# Mutations in a minibinder against an archaeal exosome protein

The target is an exosome protein from Candidatus Verstraetearchaeota.

Target sequence: MISSLSLSTITHATEDPEKVKAALLNLLPKDLRTSITINQTSAKGHHGNPIILLNFEISDPESAKEVFSHILRSLPHTELSQIHDQLNLFYDGKSALFLRIDKQSAYLGSLRLSPSDDVIKLRVNFTRGDPSSISRFISSHLS

Starting binder sequence: MEVLVIYPETGEEEIREFSSLEELLEFYKENKSRIRIGDPDGDIILELDATLEDVKNWYRYVYQ

Modelled complex:
């Protein structure tokens, strides 16, 4: 079913890196936050401005499932229903599901889907990508 | 996947296509210290001294 999960985002030159890291950690259940190493990569943006790529991966399937369930339970019901009802917009049809989570909302403790560019990118990997099984997993959180 | 490749020594830039992360990492390894890589639009460009791990992290964000 779920094999791994990754979260990634960027820190713009004007942002406090610690706040961006806190936003990332807010997507995790509290008991998993201390076991995560956030990888940092320096890069340059469009105008040569410094940016920092932040990411981590959860390779333990049990932990990845726990994190994905935590995120699904934290989303507004309407957004969770949207993922379920329009799965083809989030699932690549093969092995991965992608969500874009609003970065500022995550820092404030609220998880919201966002179509913008200033997001935390969630990738959920599946060992055997079956749309029906993924749909059932998501719908089990709609009660 | 399309990748912007910059050769600072000559100032040349090109868009190269790679079929996998593994192919990109081999190319980067062969050209380390001579190229910078970024997304095709130039929005996120790695530094010249980026490590293989930095390339993997960049790939994870850009091509998710």

All structures and binding outcomes below come from computation, and none has been measured.

Trial 1. The mutation is I to T at position 45, a binder loop residue whose backbone hydrogen-bonds to the backbone of target K44. For binding to the target, it is predicted to be beneficial, and the variant replaces the starting design as the incumbent. T45 makes the same bond, so the contacts do not explain the gain. A small polar side chain may suit this loop better than isoleucine.

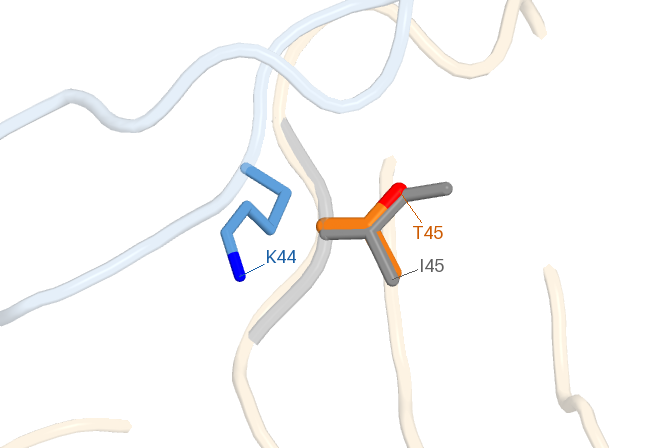
I to T at position 45 beside target K44, with the old side chain in gray, the new one in orange and the target in blue. Only one of the repeated predictions is pictured each time, with dashes for its possible hydrogen bonds; some don't hold up in repeat predictions, and the text doesn't count them.

Trial 2. The mutations are L to N at position 46 and E to I at position 47. Binder L46 only grazes target T41, S42 and A43, while E47 lies against target S42 and K44 and forms a salt bridge with the lysine. Due to this pair, the predicted interaction is severely undermined, and the incumbent stays. The variant has no reliable placement on the target, so its contacts cannot be read. Isoleucine cannot form the salt bridge, and leucine may have been supporting the loop, but the effects cannot be separated.

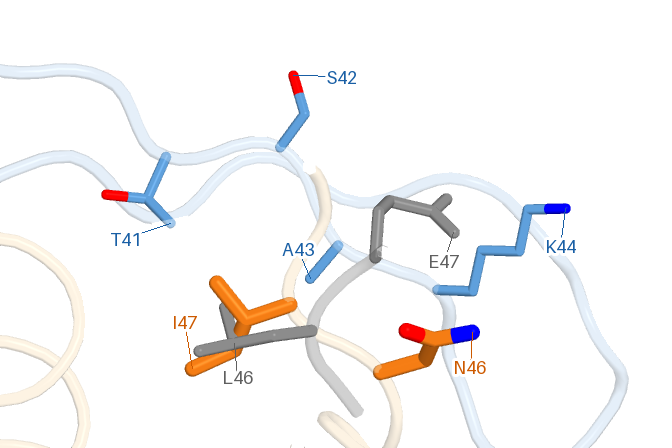
L to N at position 46 and E to I at position 47, with target T41, S42, A43 and K44.

Trial 3. The mutation is Y to L at position 61, in the binder's second helix. The tyrosine covers target S8, T9, I10, L53 and K121 and makes a backbone hydrogen bond to K121. Predicted binding, given this mutation, stays about level, and the incumbent is retained. L61 keeps that bond and all the packing except against K121, while binder I44 now reaches target I10. The aromatic ring appears dispensable when a smaller hydrophobic group covers the patch.

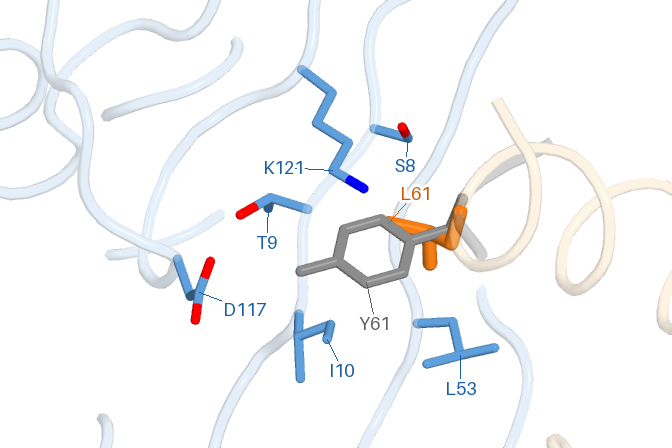
Y to L at position 61, with target S8, T9, I10, L53 and K121.

Trial 4. The mutations are G to D at position 42, D to M at position 43 and E to S at position 47. Binder G42 makes a backbone hydrogen bond to target H46, D43 skims target K44, G45, H46 and I51, and E47 has its salt bridge and packing. For the complex, the combination is predicted to be strongly affinity-reducing, and it is discarded. D42 keeps its bond, and M43 gains packing and a backbone bond with target H46. However, S47 has no lasting contact, and binder D41 loses its backbone bond to H46. These losses plausibly outweigh the gains.

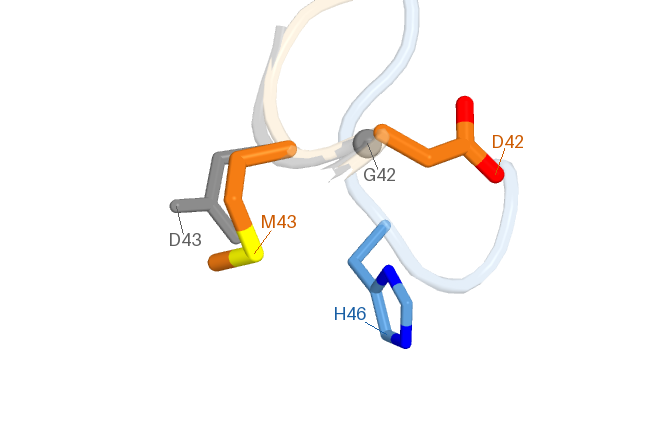
G to D at position 42 and D to M at position 43, with target H46.

Trial 5. The mutation is D to Q at position 41, a binder loop residue with a backbone hydrogen bond to target H46. For binding to the target, it is predicted to be largely inconsequential, and the incumbent stands. Q41 preserves the bond, although binder E47 stops packing against target K44. A bond made through the backbone probably has little need of the aspartate's charge.

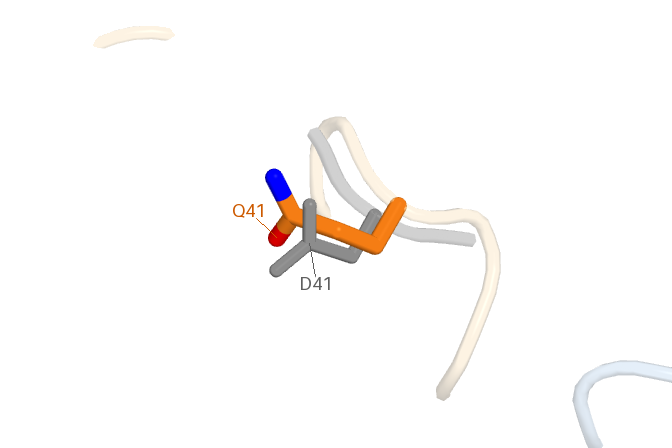
D to Q at position 41, with no target residue near enough to be drawn.

Trial 6. The mutations are G to L at position 42, E to L at position 47 and D to E at position 54. Binder G42 bonds to target H46, E47 pairs with target K44, and D54, in the second helix, packs against and hydrogen-bonds to target T41. Due to these mutations, the modelled interaction is greatly weakened, and none is kept. L42 makes no steady contact, L47 still rests on target S42 and K44 but without a salt bridge, and E54 meets T41 without a hydrogen bond. Each site gives up a polar interaction, and any of them could contribute.

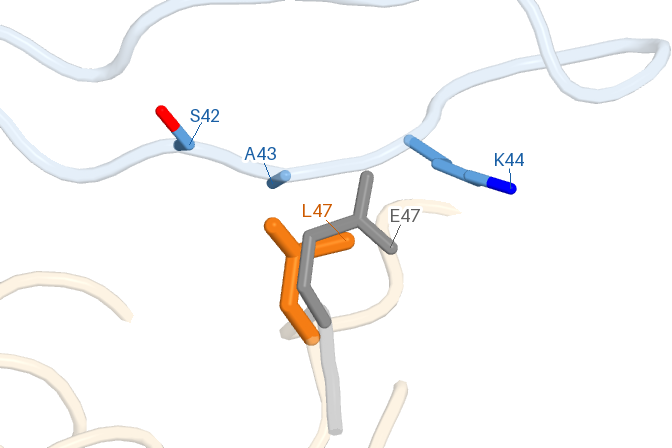
E to L at position 47, with target S42, A43 and K44.

Trial 7. The mutations are W to Y at position 58 and Q to I at position 64. Binder W58 rests on target L53, and the terminal Q64 lies against target R123. Computed binding, given the pair, drops sharply, leaving the incumbent in place. Y58 still meets L53, whereas I64 only brushes target K121 and R123. A short, branched, nonpolar side chain may be a poor partner for these basic residues, and tyrosine may fill less space than tryptophan.

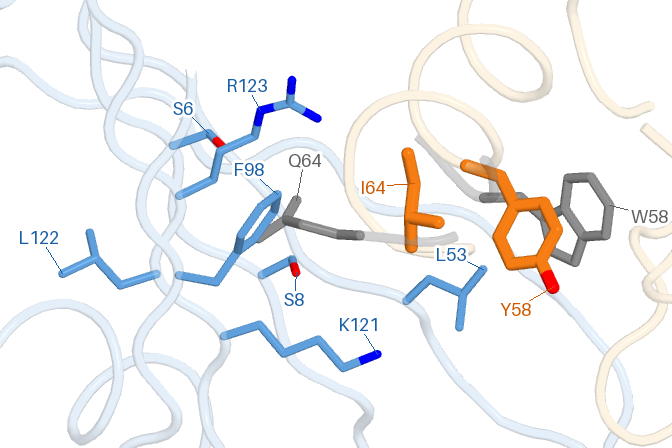
W to Y at position 58 and Q to I at position 64, with target residues including L53, F98, K121 and R123.

Trial 8. The mutations are R to W at position 36, D to Y at position 54 and W to L at position 58. Binder R36, in the third strand, is in marginal contact with target K44, while D54 bonds to target T41 and W58 covers target L53. For the complex, this set is predicted to be strongly affinity-reducing, and it is dropped. No dependable bound arrangement emerges. Added bulk at 54 and lost bulk at 58 could disturb how the helix seats, but no contacts are available to check this.

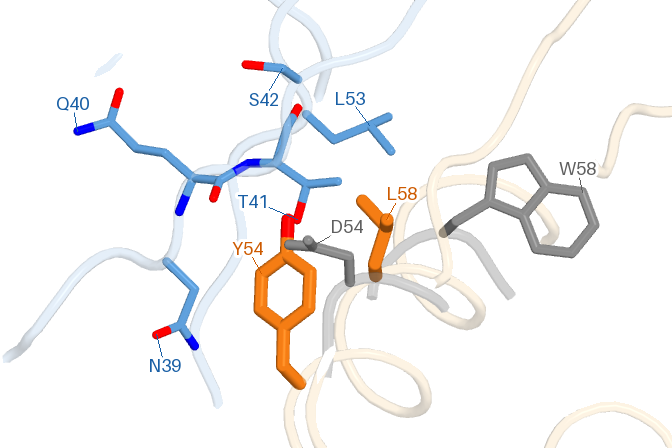
D to Y at position 54 and W to L at position 58, overlaid on the incumbent's pose, with target N39, Q40, T41, S42 and L53.

Trial 9. The mutations are I to V at position 44, L to I at position 46 and W to F at position 58. Binder I44 packs against target I51 and L53, L46 grazes target T41 to A43, and W58 sits on L53. For binding to the target, these conservative mutations are predicted to be harmful, and the incumbent stays. V44 and I46 reproduce the earlier contacts, but F58 hardly reaches L53. The smaller ring is the likeliest cause, though it is not tested alone.

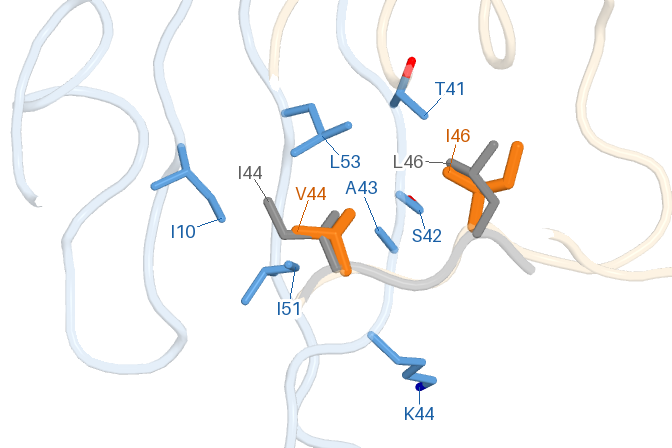
I to V at position 44 and L to I at position 46, with target residues including T41, S42, A43, I51 and L53.

Trial 10. The mutations are R to E at position 36, E to F at position 47 and Y to V at position 61. Binder R36 is at the edge of contact with target K44, E47 forms the salt bridge to it, and Y61 spans target S8 to I10, L53 and K121. Due to these mutations, the predicted interaction is reinforced, and the variant becomes the incumbent with all three. E36 now supplies the salt bridge, and F47 lies across target S42, A43 and K44. V61 packs on target L53 and N55 and keeps the backbone bond to K121. Binder I44, T45 and N57 gain packing on target I10, K44 and N39, respectively. Moving the acid to position 36 plausibly removes a like charge near the lysine and frees position 47 to cover the strand, although no single mutation can be credited.

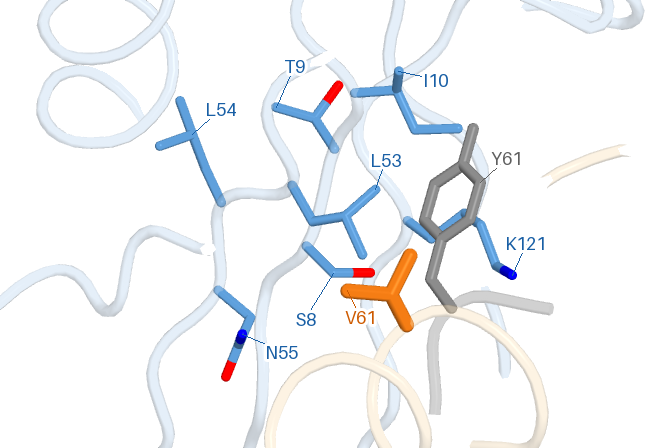
Y to V at position 61, with target residues including I10, L53, N55 and K121.

Trial 11. The mutations are D to T at position 43 and F to M at position 47. In the incumbent, binder D43 holds target H46 by a backbone-to-backbone hydrogen bond and a further hydrogen bond, while F47 covers target S42 to K44. Predicted binding, given the pair, drops, and neither is adopted. T43 retains only the backbone bond, M47 meets the same residues as the ring, and binder N57 loses its packing on target N39. Aspartate may be the better partner for the histidine, and flexible methionine may pack less firmly than phenylalanine.

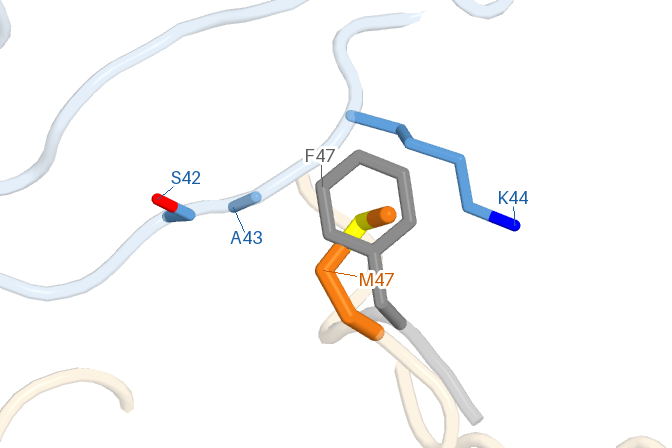
F to M at position 47, with target S42, A43 and K44.

Trial 12. The mutations are F to K at position 47 and D to E at position 54. Binder F47 spans target S42 to K44, and D54 in this incumbent simply packs against target T41. For the complex, the pair is predicted to be affinity-reducing, so the incumbent holds. E54 keeps its contact, but K47 reaches only S42. Reduced coverage and a positive charge near target K44 are the likely reasons.

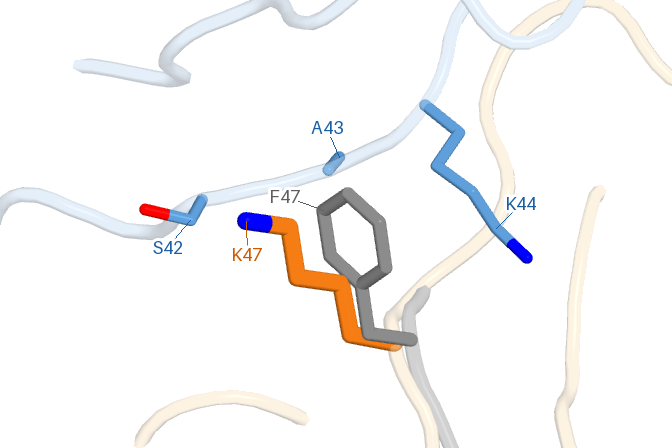
F to K at position 47, with target S42, A43 and K44.

Trial 13. The mutations are T to I at position 45 and V to Y at position 61, both restoring starting residues. Binder T45 packs against and backbone-bonds to target K44, while V61 touches target L53 and N55 and bonds to K121. For binding to the target, the reversion is predicted to be detrimental, and it is rejected. I45 keeps threonine's contacts, and Y61 regains its broad footprint. However, binder D43 loses its backbone bond to target H46, and N57 loses its packing on target N39. The result agrees with the preference for threonine in trial 1 and suggests that wider contact at one position can come at a cost elsewhere.

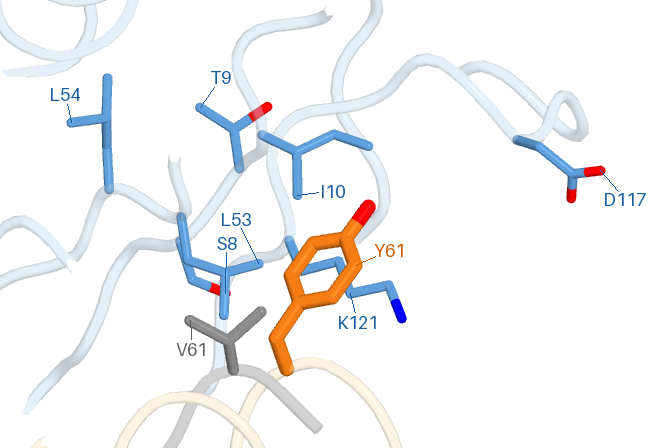
V to Y at position 61, with target residues including S8, T9, I10, L53 and K121.

Trial 14. The mutation is G to H at position 42, where the binder makes a backbone hydrogen bond to target H46. Due to this mutation, the modelled interaction is essentially undisturbed, and the incumbent keeps its glycine. H42 makes the same bond and adds no contact. Glycine thus appears not to be required, although the bond did not survive in the leucine variant of trial 6.

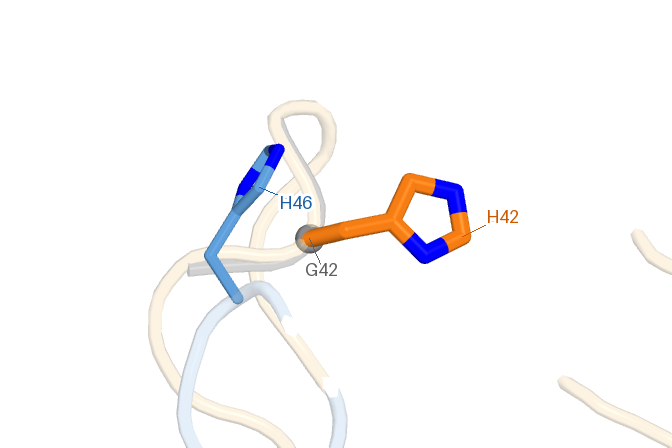
G to H at position 42, with target H46.

Trial 15. The mutations are E to F at position 36 and R to E at position 60. Binder E36 forms the salt bridge with target K44, and R60 lightly touches target N39, N55 and E57. Expected binding, given the pair, falls, and the incumbent remains. F36 only skims K44, E60 only skims N55, and binder I44 loses contact with target I10. The missing salt bridge is a likely cause, and a new negative charge near target E57 may add to it.

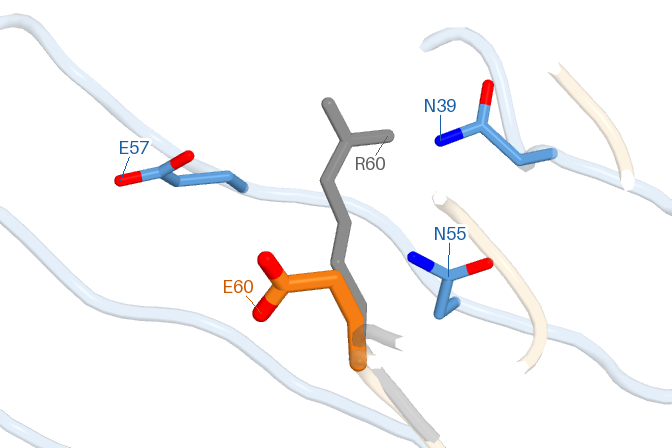
R to E at position 60, with target N39, N55 and E57.

Trial 16. The mutations are L to A at position 46, F to N at position 47 and D to Q at position 54. Binder L46 grazes target T41 to K44, F47 covers target S42 to K44, and D54 rests on T41. For the complex, the set is predicted to be strongly affinity-reducing, and it is not kept. Q54 still packs on T41, but A46 has only a faint contact with K44, and N47 scarcely meets the stretch that the ring covered. Shrinking two neighboring hydrophobic residues probably leaves the loop poorly seated on the strand.

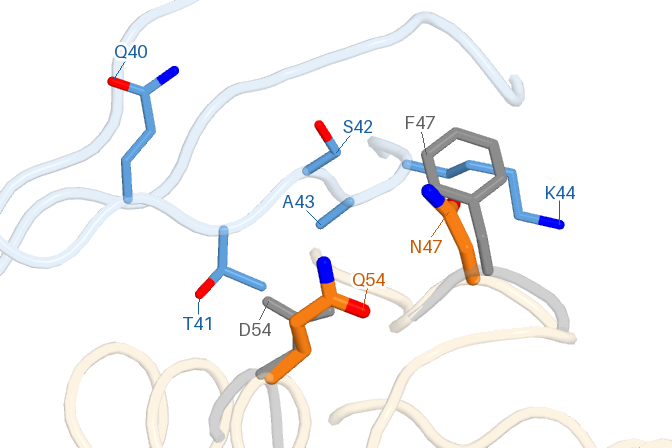
F to N at position 47 and D to Q at position 54, with target Q40, T41, S42, A43 and K44.

Trial 17. The mutations are I to V at position 44 and R to Q at position 60. Binder I44 packs against target I10, I51 and L53, and R60 is in slight contact with target N39, N55 and E57. For binding to the target, the pair is predicted to be beneficial, and the variant becomes the incumbent. V44 keeps I51 and L53 but gives up I10, and Q60 only brushes N55. These contacts do not explain the gain. Valine's presence here does suggest that the loss in trial 9 arose from the other mutations.

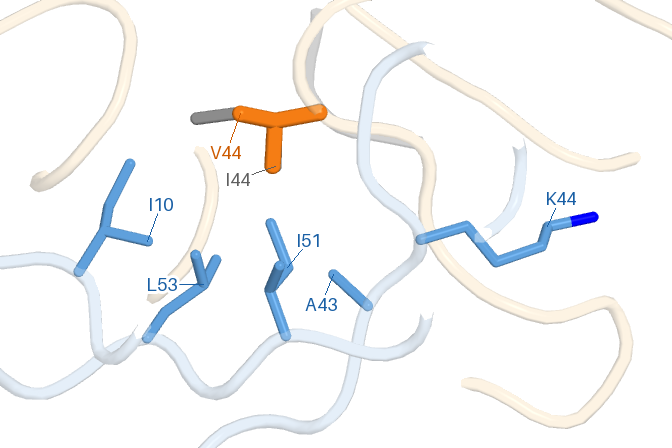
I to V at position 44, with target I10, A43, K44, I51 and L53.

The trial 17 variant is the best design overall, with a confidently modelled interface and far better predicted binding than the start. It carries E36, V44, T45, F47, Q60 and V61.

Final binder sequence: MEVLVIYPETGEEEIREFSSLEELLEFYKENKSRIEIGDPDGDVTLFLDATLEDVKNWYQVVYQ

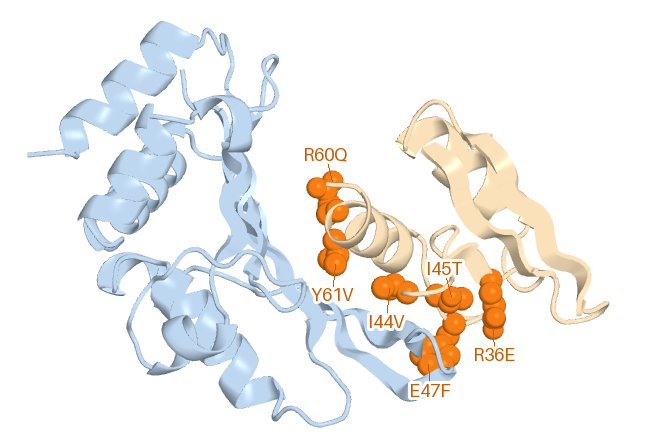
The final complex, with the target in pale blue, the binder in pale orange and side chains that differ from the start as orange spheres.

The predictions favor a binder that engages target K44 and its strand in several ways: an acid at binder position 36 for the salt bridge, threonine at 45 with its backbone bond, and phenylalanine at 47 across target S42 to K44. At target H46, they favor preserving the loop's backbone bonds and the aspartate at binder position 43. Positions 41 and 42 tolerate glutamine and histidine, respectively.

On the hydrophobic patch around target I51 and L53, the predictions favor tryptophan at binder position 58 and compact aliphatic residues at 44 and 61, with the backbone bond from 61 to target K121 intact. The rim of the final design is polar: binder D54 meets target T41, N57 and Q64 hydrogen-bond to target N39 and R123, and a neutral glutamine occupies position 60.

The predictions disfavor leaving target K44 without an acidic partner, placing a small polar or positive residue at binder position 47, and shrinking W58. Every variant that replaces binder L46 or D54 also fares worse in the models. Most of these preferences rest on combined mutations, and only the benefit of threonine at 45 is shown in isolation.